# Side-chain changes in a minibinder against a bacterial ABC transporter ATP-binding protein

The target was the ATP-binding protein of a bacterial ABC transporter.

Target sequence: MSAAPLLEVEGLTRDFVLQRGLFGQPVRTLRAVDDVSFSIAPGETLGLVGESGSGKSTTGRMVLRLEEASAGRIRFDGRDITQLRGSALVPVRKQLQVVFQDPFSSLNPRLRVGESVGEPLRSHGLVRGQAEQRERVAALFAQVGLDPRFMDRFPHQFSGGQRQRIGIARAIALGPKLIVADEPITALDVSIQAQIVNLFLDLQEQLGMAYLFIAHDLGMVRYLCHRVAVMLRGRIVEMGPVAQVFADPRHPYTRALLSAAPIPDPAREAQRRRIRYEPVPPPPGARLEEVAAGHWVLAA

Starting binder sequence: EEHFDIFDMFELEDAFEIMEALFRDHERRHGRDESNERAFEALEEAWRALQRNPSPRLVERFYELARELLDRLQ

The predicted pose of the binder on its target:
């Protein structure tokens, strides 16, 4: 019996129409996400992991209500948000924020970074003027380990890791309950990745946020996540507590991903051996089956 | 003329990633084919052009190339 979830995703499905007929009817579609279900507890981090084309980012954007679901339901903080539109989403967006892979694309290059970090506070009416905004932004910079005086600089004056810290400062500005972090460390070298992972951990301890952490490999998942869901070709193939999945990976794809995951310890990385997996379509009607408490695996 | 907005870029990215996965899967099952590789490379170039300068014309070209590649993979 788990605590009431902060996020519940049930049967989430996304179809893209590639081609329409003469009367506008779909004649070709691609299914990006196929009957995906999971939940996230308050203060919990779920890793959603898979290669390009697995549906992980599509799933994250549907949770953020940045893409429409073709089927399924999304409940956030006790409310069904699946069909909310327009101004009804404003309270949700305040509590459900995003960190993207390339913060440069999310930061306006023509604005000082302090303006970008302060923008959520202004747009939600949480600051009364520039002096209050600058005080709040200074505190946010300190929280992400940046000198508050840097708020007057432009994005190009920062390293990739510093820009990522700025993007995180913007994401936490409203005090959200959940952050979707969409490949937030993929573009960074290993030493910087560890620093950003530690920042996420520190902020979670300090602020109590939950995370949906989207990644293409399992390298940092063991350090950041409580649970992991592995996606392949639009479906979750394995899900469970990180310690359990890492100790007893059951799906062949999960085993292959674990064999490919970078290891921060250089000595252990030198000994790492990769396992190749050639995907095989699951049997028709295959479903996740619980193989141990909280550990789910799709038949291979 | 198709209408362009910022959310079309998310959908185009997802479409490209699915097409890449389908292409790689087909290549794994049936071996490499230079014609299919060139079709995928054309789609990839169209996607990169969209990332640099989104427009309805480039969106139409992207989908045209995606459909052509899908025809080759069937």
């Amino acid at each position: 019996m788990s605590a009431a979830p902060l996020l519940e995703v049930e049967g989430l499905t996304r179809d893209f129409v590639l081609q329409r007929g003469l009367f506008g009817q779909p004649v070709r579609t691609l299914r990006a996400v196929d009957d995906v279900s999971f939940s996230i507890a308050p203060g919990e981090t779920l890793g959603l992991v898979g290669e390009s084309g697995s549906g992980k980012s599509t799933t994250g954007r549907m949770v953020l209500r940045l893409e429409e679901a073709s089927a399924g339901r999304i409940r956030f903080d006790g409310r069904d948000i699946t069909q909310l539109r327009g101004s009804a989403l404003v309270p949700v967006r305040k509590q459900l924020q995003v960190v993207f892979q390339d913060p440069f694309s999310s930061l306006n290059p023509r604005l000082r970074v302090g303006e970008s970090v302060g923008e959520p506070l202004r747009s939600h009416g949480l600051v009364r003027g520039q002096a209050e905004q600058r005080e709040r932004v200074a505190a946010l910079f300190a929280q992400v380990g940046l000198d508050p005086r840097f708020m007057d600089r432009f994005p190009h004056q920062f390293s990739g890791g510093q820009r990522q810290r700025i993007g995180i400062a913007r994401a936490i500005a409203l005090g959200p309950k959940l952050i979707v972090a969409d490949e937030p460390i993929t573009a960074l070298d290993v030493s910087i990745q560890a620093q950003i992972v530690n920042l996420f951990l520190d902020l979670q301890e300090q602020l109590g946020m939950a995370y949906l952490f989207i990644a293409h490999d399992l390298g940092m998942v063991r350090y950041l996540c409580h649970r992991v869901a592995v996606m392949l070709r639009g479906r979750i193939v394995e899900m469970g507590p990180v310690a359990q999945v890492f100790a007893d990976p059951r799906h062949p794809y999960t085993r292959a991903l674990l064999s490919a995951a970078p290891i921060p310890d250089p000595a252990r990385e030198a000994q790492r051996r990769r396992i190749r997996y050639e995907p095989v379509p699951p049997p028709p009607g295959a479903r996740l089956e619980e193989v141990a408490a909280g550990h789910w695996v799709l038949a291979a | 003329e198709e209408h362009f907005d910022i959310f079309d870029m998310f959908e185009l990215e997802d479409a490209f990633e699915i097409m890449e996965a389908l292409f790689r899967d087909h290549e794994r099952r049936h071996g490499r084919d230079e014609s299919n590789e060139r079709a995928f490379e054309a789609l990839e170039e169209a996607w990169r052009a969209l990332q640099r300068n989104p427009s309805p014309r480039l969106v139409e070209r992207f989908y045209e190339l995606a459909r052509e590649l899908l025809d080759r993979l069937q």

All structures and binding changes described here were computed, and none was measured.

## Variant 1: Glu17Thr

Following Glu17Thr, predicted affinity turned out far lower than for the starting design, which remained the running best. Glu17, in binder helix 1, had only grazed the target loop residues Ser52 and Gly53, yet the variant could not be placed reliably on the target. Such light contact did not explain the loss, although a negative charge may have been useful beside this loop.

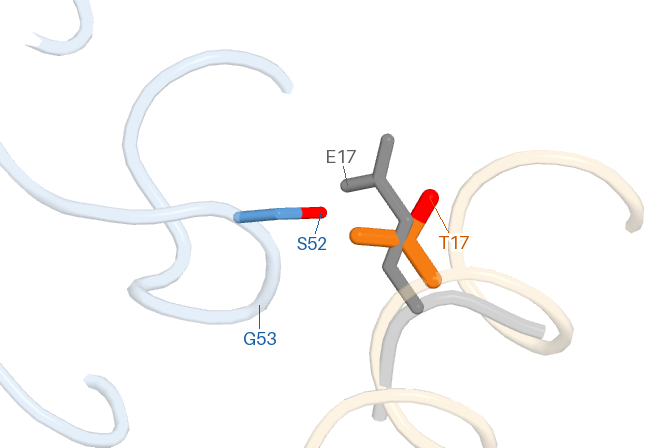
Glu17Thr beside target Ser52 and Gly53, with the old side chain in gray, the new one in orange and target residues in blue. Only one of the repeated predictions is pictured each time, with dashes for its possible hydrogen bonds; a bond that most other predictions lack is treated as absent in the text.

## Variant 2: Ala15Ser and Ile18Val

For Ala15Ser with Ile18Val, the prediction was a large decline from the running best, and both were discarded. In helix 1, Ala15 had brushed target Phe16, while Ile18 had rested on the strand residues Phe16, Leu30 and Ala32. No dependable pose emerged for the variant. A hydroxyl beside this nonpolar patch may have been unfavorable, but its effect could not be separated from that of shortening residue 18.

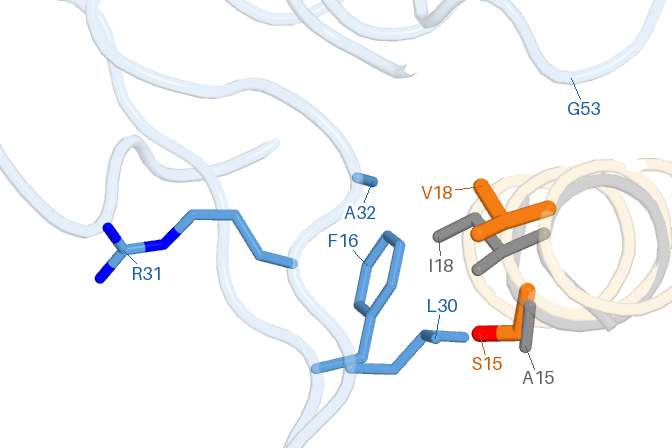
Ala15Ser and Ile18Val with target Phe16, Leu30 and Ala32.

## Variant 3: Phe10Glu and Asp71Ala

After Phe10Glu and Asp71Ala, modelled affinity decreased relative to the running best, and neither was kept. Phe10, in helix 1, had lain against target Arg61, Leu66, Glu67 and Phe100, whereas Glu10 reached only Arg61, forming a salt bridge. In helix 3, Ala71 gave up the aspartate's salt bridge to target Arg28. Binder Asp25 also lost its bridge to target Arg233. The new ion pair apparently did not offset these combined losses.

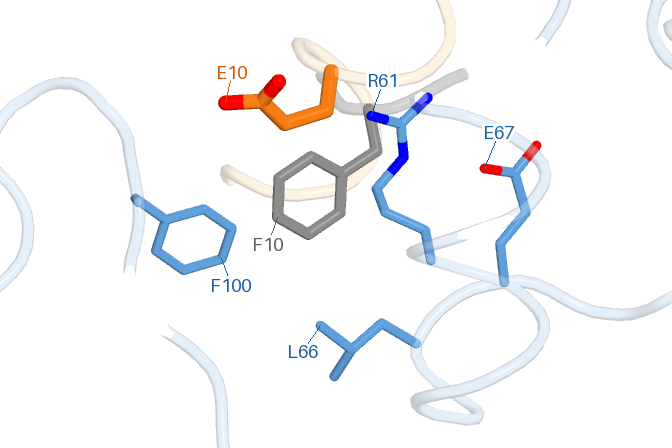
Phe10Glu with target Arg61, Leu66, Glu67 and Phe100.

## Variant 4: Ile18Thr and Arg28Tyr

Introducing Ile18Thr and Arg28Tyr improved predicted binding, and this variant became the running best. Thr18 stayed against target Leu30 and Ala32 but left Phe16, against which binder Ala15 now packed. Further along helix 1, the binder's Arg28 had scarcely reached target Glu278 and Pro279, while Tyr28 lay against both. Aromatic rings often pack well on proline, which may have helped, although neither change was tested alone.

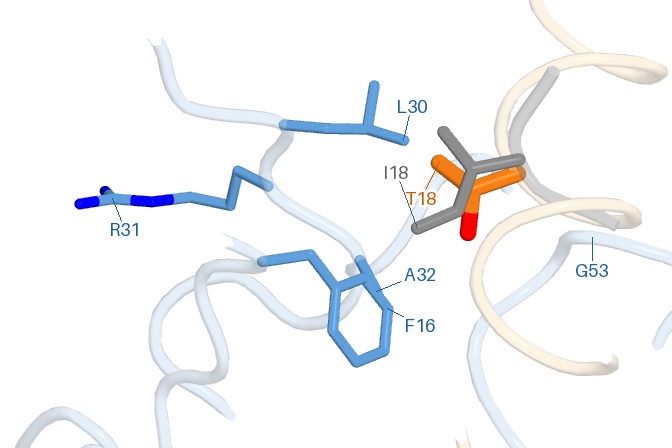
Ile18Thr with target Phe16, Leu30 and Ala32.

## Variant 5: Thr18Val

Thr18Val registered as roughly neutral for computed affinity, so Thr18 was retained. Valine resembles threonine in shape, and it rested on the same target residues, Leu30 and Ala32. The hydroxyl therefore seemed dispensable. Tolerance of Val18 also pointed toward Ser15 as the difficulty in variant 2, though the backgrounds differed.

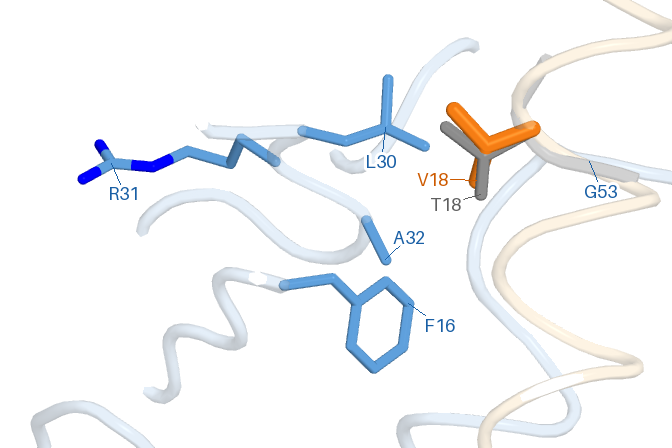
Thr18Val with target Phe16, Leu30 and Ala32.

## Variant 6: Asp14Asn

The Asp14Asn variant was expected to bind far less tightly than the running best and was dropped. Asp14, in helix 1, had packed on target Phe16 and Thr58, hydrogen-bonded to Thr58 and formed a salt bridge with Arg61, despite the like charge of target Glu67 nearby. With asparagine, the binding pose became uncertain. Because the amide preserves size but removes charge, the pairing with Arg61 was probably central.

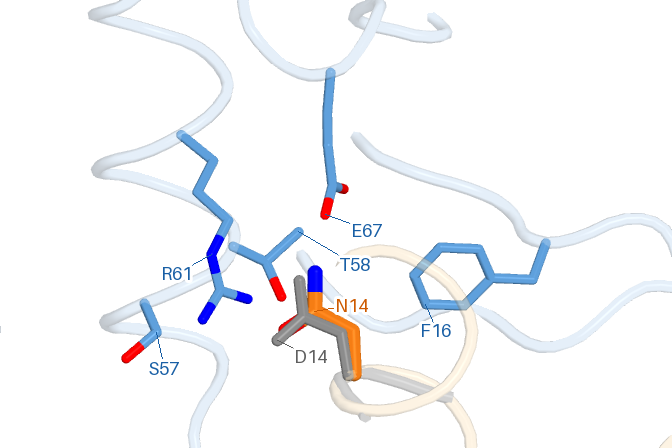
Asp14Asn laid onto the earlier design's pose, with target Phe16, Thr58, Arg61 and Glu67.

## Variant 7: Glu17Asp

Following Glu17Asp, predicted affinity was essentially unchanged, and Glu17 stayed. Like glutamate, the shorter aspartate made only glancing contact with target Ser52 and Gly53. Together with the threonine result, this suggested that charge mattered more than length, perhaps because backbone amides in glycine-rich loops can accommodate anions.

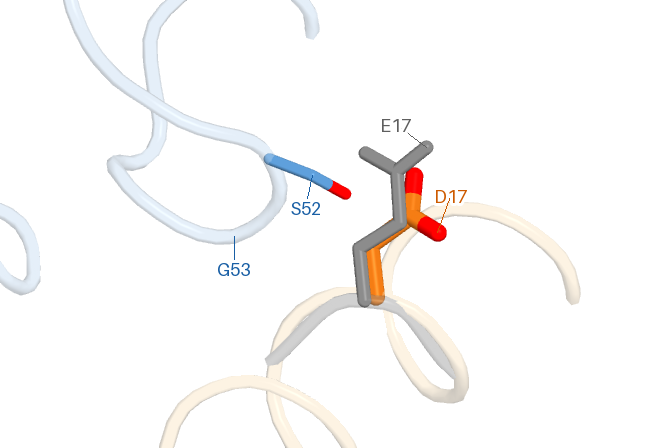
Glu17Asp beside target Ser52 and Gly53.

## Variant 8: Ala15Val

For Ala15Val, the prediction was an improvement over the running best, and the change was carried forward. Both alanine and valine packed on target Phe16, so the gain came without a new partner. The additional methyl groups probably covered more of the aromatic ring and buried more nonpolar surface.

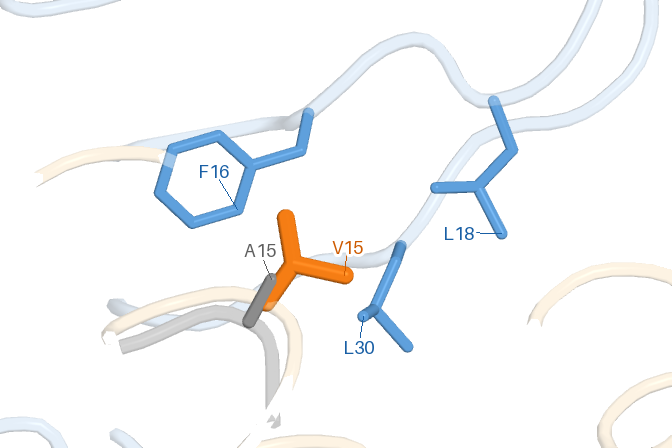
Ala15Val with target Phe16, Leu18 and Leu30.

## Variant 9: Arg67Ala

After Arg67Ala, modelled affinity increased, giving a new running best. Arg67, in helix 3, had hydrogen-bonded to the backbone of target Leu18 and lain against Leu18 and Gln19. Ala67 instead touched target Arg28, while binder Val15, Ala66 and Leu70 all gained contact with Leu18. Removing the long side chain apparently let these nonpolar residues close around the leucine, outweighing the lost hydrogen bond. It also removed a positive charge near target Arg28.

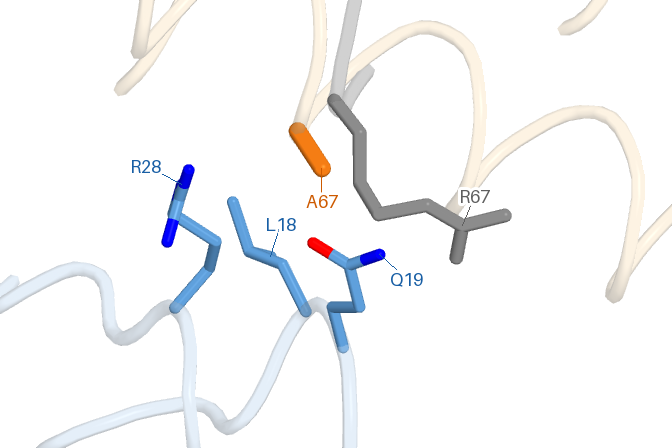
Arg67Ala with target Leu18, Gln19 and Arg28.

## Variant 10: Tyr63Phe and Gln74Glu

Introducing Tyr63Phe and Gln74Glu produced no appreciable shift in predicted binding, and neither was adopted. In helix 3, Phe63 packed on target Leu18 as tyrosine had, suggesting that the ring sufficed. The terminal residue 74 had no lasting target contact in either form. Binder Val15 and Leu70 left target Leu18 and Leu70 met target Leu30, with little net effect.

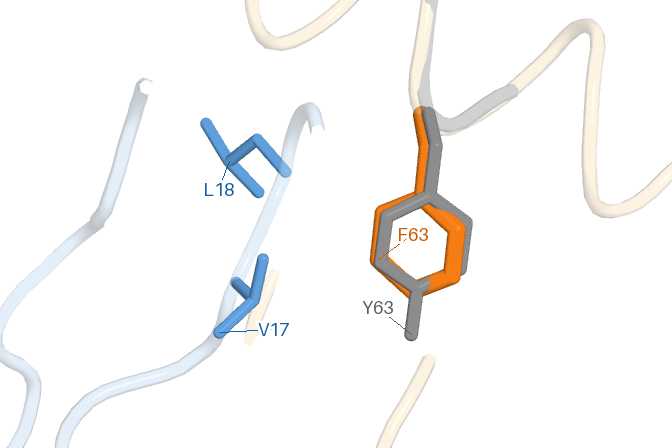
Tyr63Phe with target Val17 and Leu18.

## Variant 11: Asp14Gln and Val15Phe

Asp14Gln with Val15Phe registered a steep fall in computed affinity, leaving the running best in place. No reliable complex was obtained. Glutamine removed the charge that had paired with target Arg61, and phenylalanine may have crowded the space where Val15 met target Phe16 and Leu18. Since neutralizing Asp14 alone had already been very costly, the result said little about Phe15.

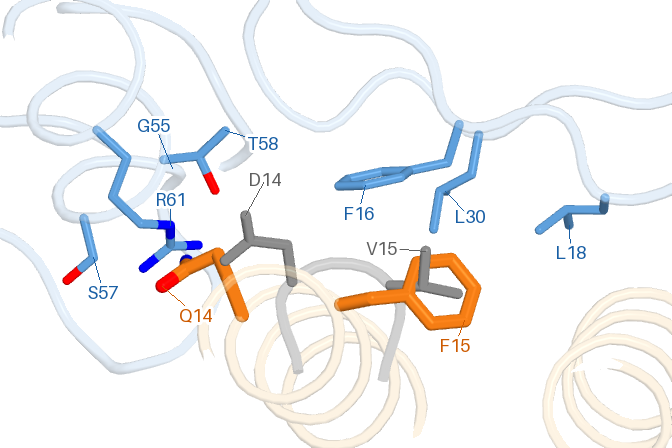
Asp14Gln and Val15Phe with target Phe16, Leu18, Thr58 and Arg61.

## Variant 12: Glu1Gly

The Glu1Gly variant was expected to bind much as the running best did and was not retained. Neither residue at the binder's N terminus made persistent contact with the target, which probably explained why the charge could be removed so easily.

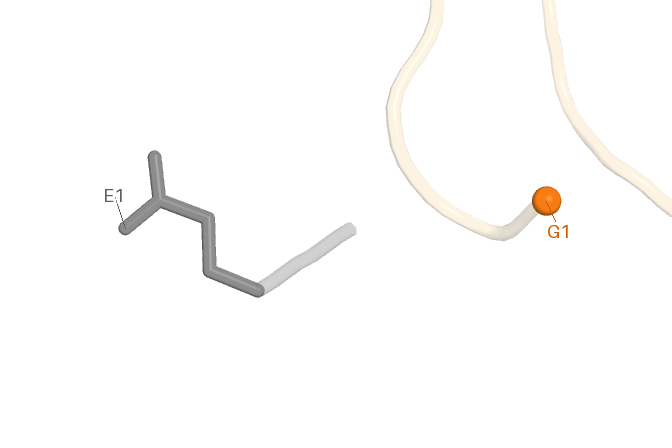
Glu1Gly, with the old binder laid onto the new pose and no target residue near enough to be drawn.

## Variant 13: Phe7Ser and Ala67Leu

Following Phe7Ser and Ala67Leu, predicted affinity turned out lower, and both were discarded. Phe7, in helix 1, had packed on target Leu66, which serine hardly reached. Leu67 contacted target Leu18, Gln19 and Arg28, and binder Gln74 gained a hydrogen bond to that arginine. However, binder Val15, Ala66 and Leu70 all lost Leu18, reversing the gains of variant 9. Either the missing ring or renewed bulk at position 67 could have been responsible.

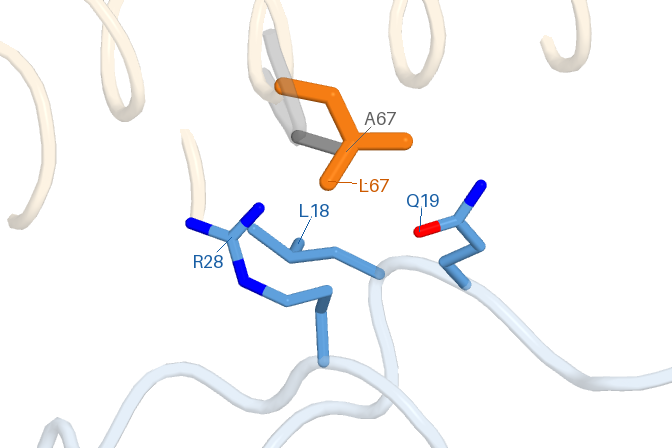
Ala67Leu with target Leu18, Gln19 and Arg28.

## Variant 14: Phe10Gln and Tyr28Asn

For Phe10Gln with Tyr28Asn, the prediction showed no real departure from the running best, which was kept. Gln10 maintained contact with target Arg61 but lost Phe100, and Asn28 maintained target Glu278 but lost Pro279. Binder Ala21 newly touched target Arg233. Neither aromatic ring appeared essential, which cautioned against crediting the gain in variant 4 to tyrosine packing on proline.

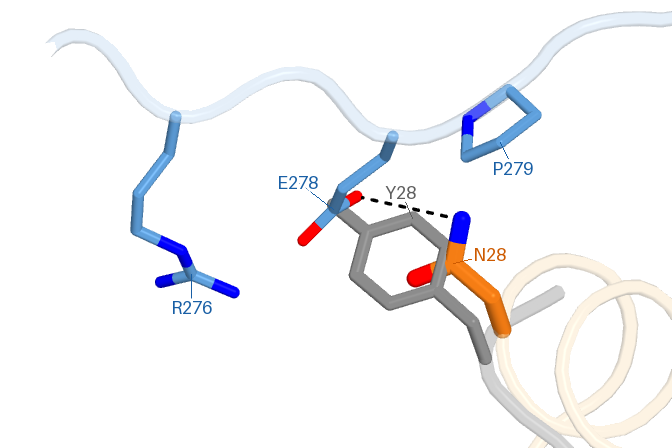
Tyr28Asn with target Arg276, Glu278 and Pro279.

## Variant 15: Glu13Arg

After Glu13Arg, modelled affinity was maintained, and the running best stood. Glu13, in helix 1, had formed a salt bridge with target Arg61 in the starting design but no longer held any steady contact, and Arg13 made none either. Binder Glu11 came near the like-charged target Glu67 without evident cost. Position 13 thus appeared peripheral enough to accept a charge reversal.

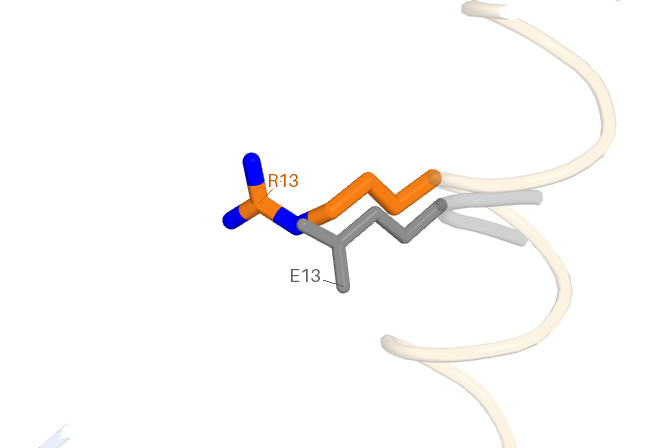
Glu13Arg, with no target residue near enough to be drawn.

## Variant 16: Asp14His

Introducing Asp14His brought a large decline in predicted binding, so Asp14 was retained. Histidine preserved the packing on target Phe16 and Thr58 and the hydrogen bond to Thr58, but not the salt bridge to Arg61. Binder Val15 also lost target Leu18, and Thr18 lost target Ala32. As with both amides, the missing negative charge was the likeliest cause.

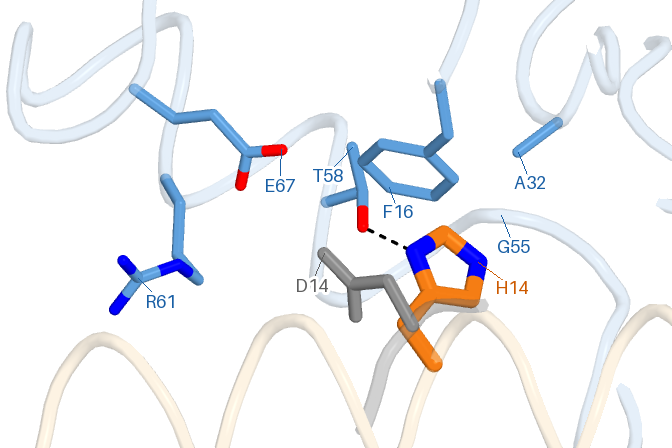
Asp14His with target Phe16, Thr58, Arg61 and Glu67.

## Variant 17: Asp25Tyr

Asp25Tyr registered as about level with the running best in computed affinity and was not adopted. Asp25, in helix 1, had packed on the target loop residues Arg233 and Pro279 and formed a salt bridge with Arg233. Tyrosine kept both packing contacts without the bridge. Either that ion pair contributed little or the ring compensated for it.

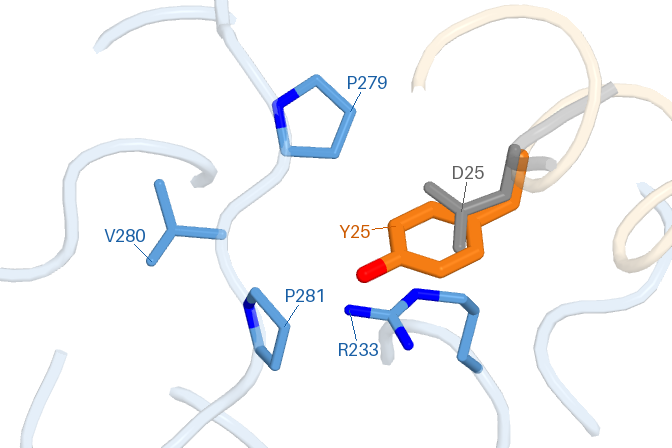
Asp25Tyr with target Arg233, Pro279 and Pro281.

## Final design and target preferences

The best design overall was variant 9, carrying Ala15Val, Ile18Thr, Arg28Tyr and Arg67Ala. It was predicted to bind far better than the starting design, with a confidently modelled interface.

Final binder sequence: EEHFDIFDMFELEDVFETMEALFRDHEYRHGRDESNERAFEALEEAWRALQRNPSPRLVERFYELAAELLDRLQ

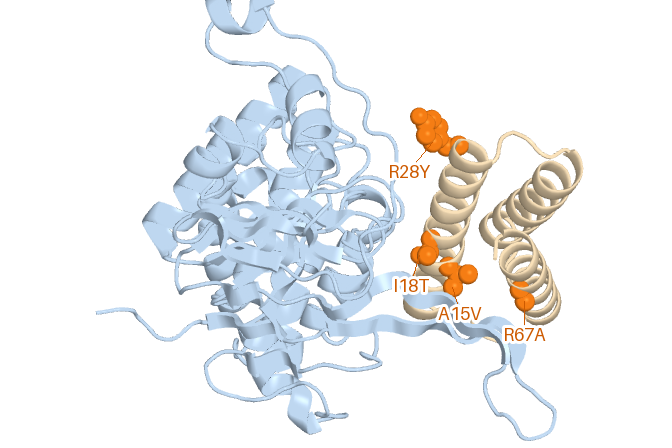
The final complex, with the target in pale blue, the binder in pale orange and side chains differing from the start as orange spheres.

The predictions most clearly favored aspartate at binder position 14, facing target Thr58 and Arg61, and an acidic residue at position 17, beside target Ser52 and Gly53. They also favored compact packing on the target's nonpolar strands: valine at 15 against Phe16 and Leu18, and threonine or valine at 18 against Leu30 and Ala32. Alanine at 67 appeared to leave room for binder Val15, Ala66 and Leu70 to join the ring at 63 around target Leu18.

Binder Phe7 on target Leu66 and binder Asp71 paired with target Arg28 seemed worth keeping, although each was changed only alongside another residue. Binder Glu11 and Met19 contacted target Arg14 and Leu30, respectively, but were never varied. Positions 1, 13, 25 and 74 tolerated the changes tried, as did glutamine at 10 combined with asparagine at 28.

The predictions argued against losing the negative charge at 14 or 17 and against a long side chain at 67. Less certainly, they also disfavored serine at 15 and glutamate at 10.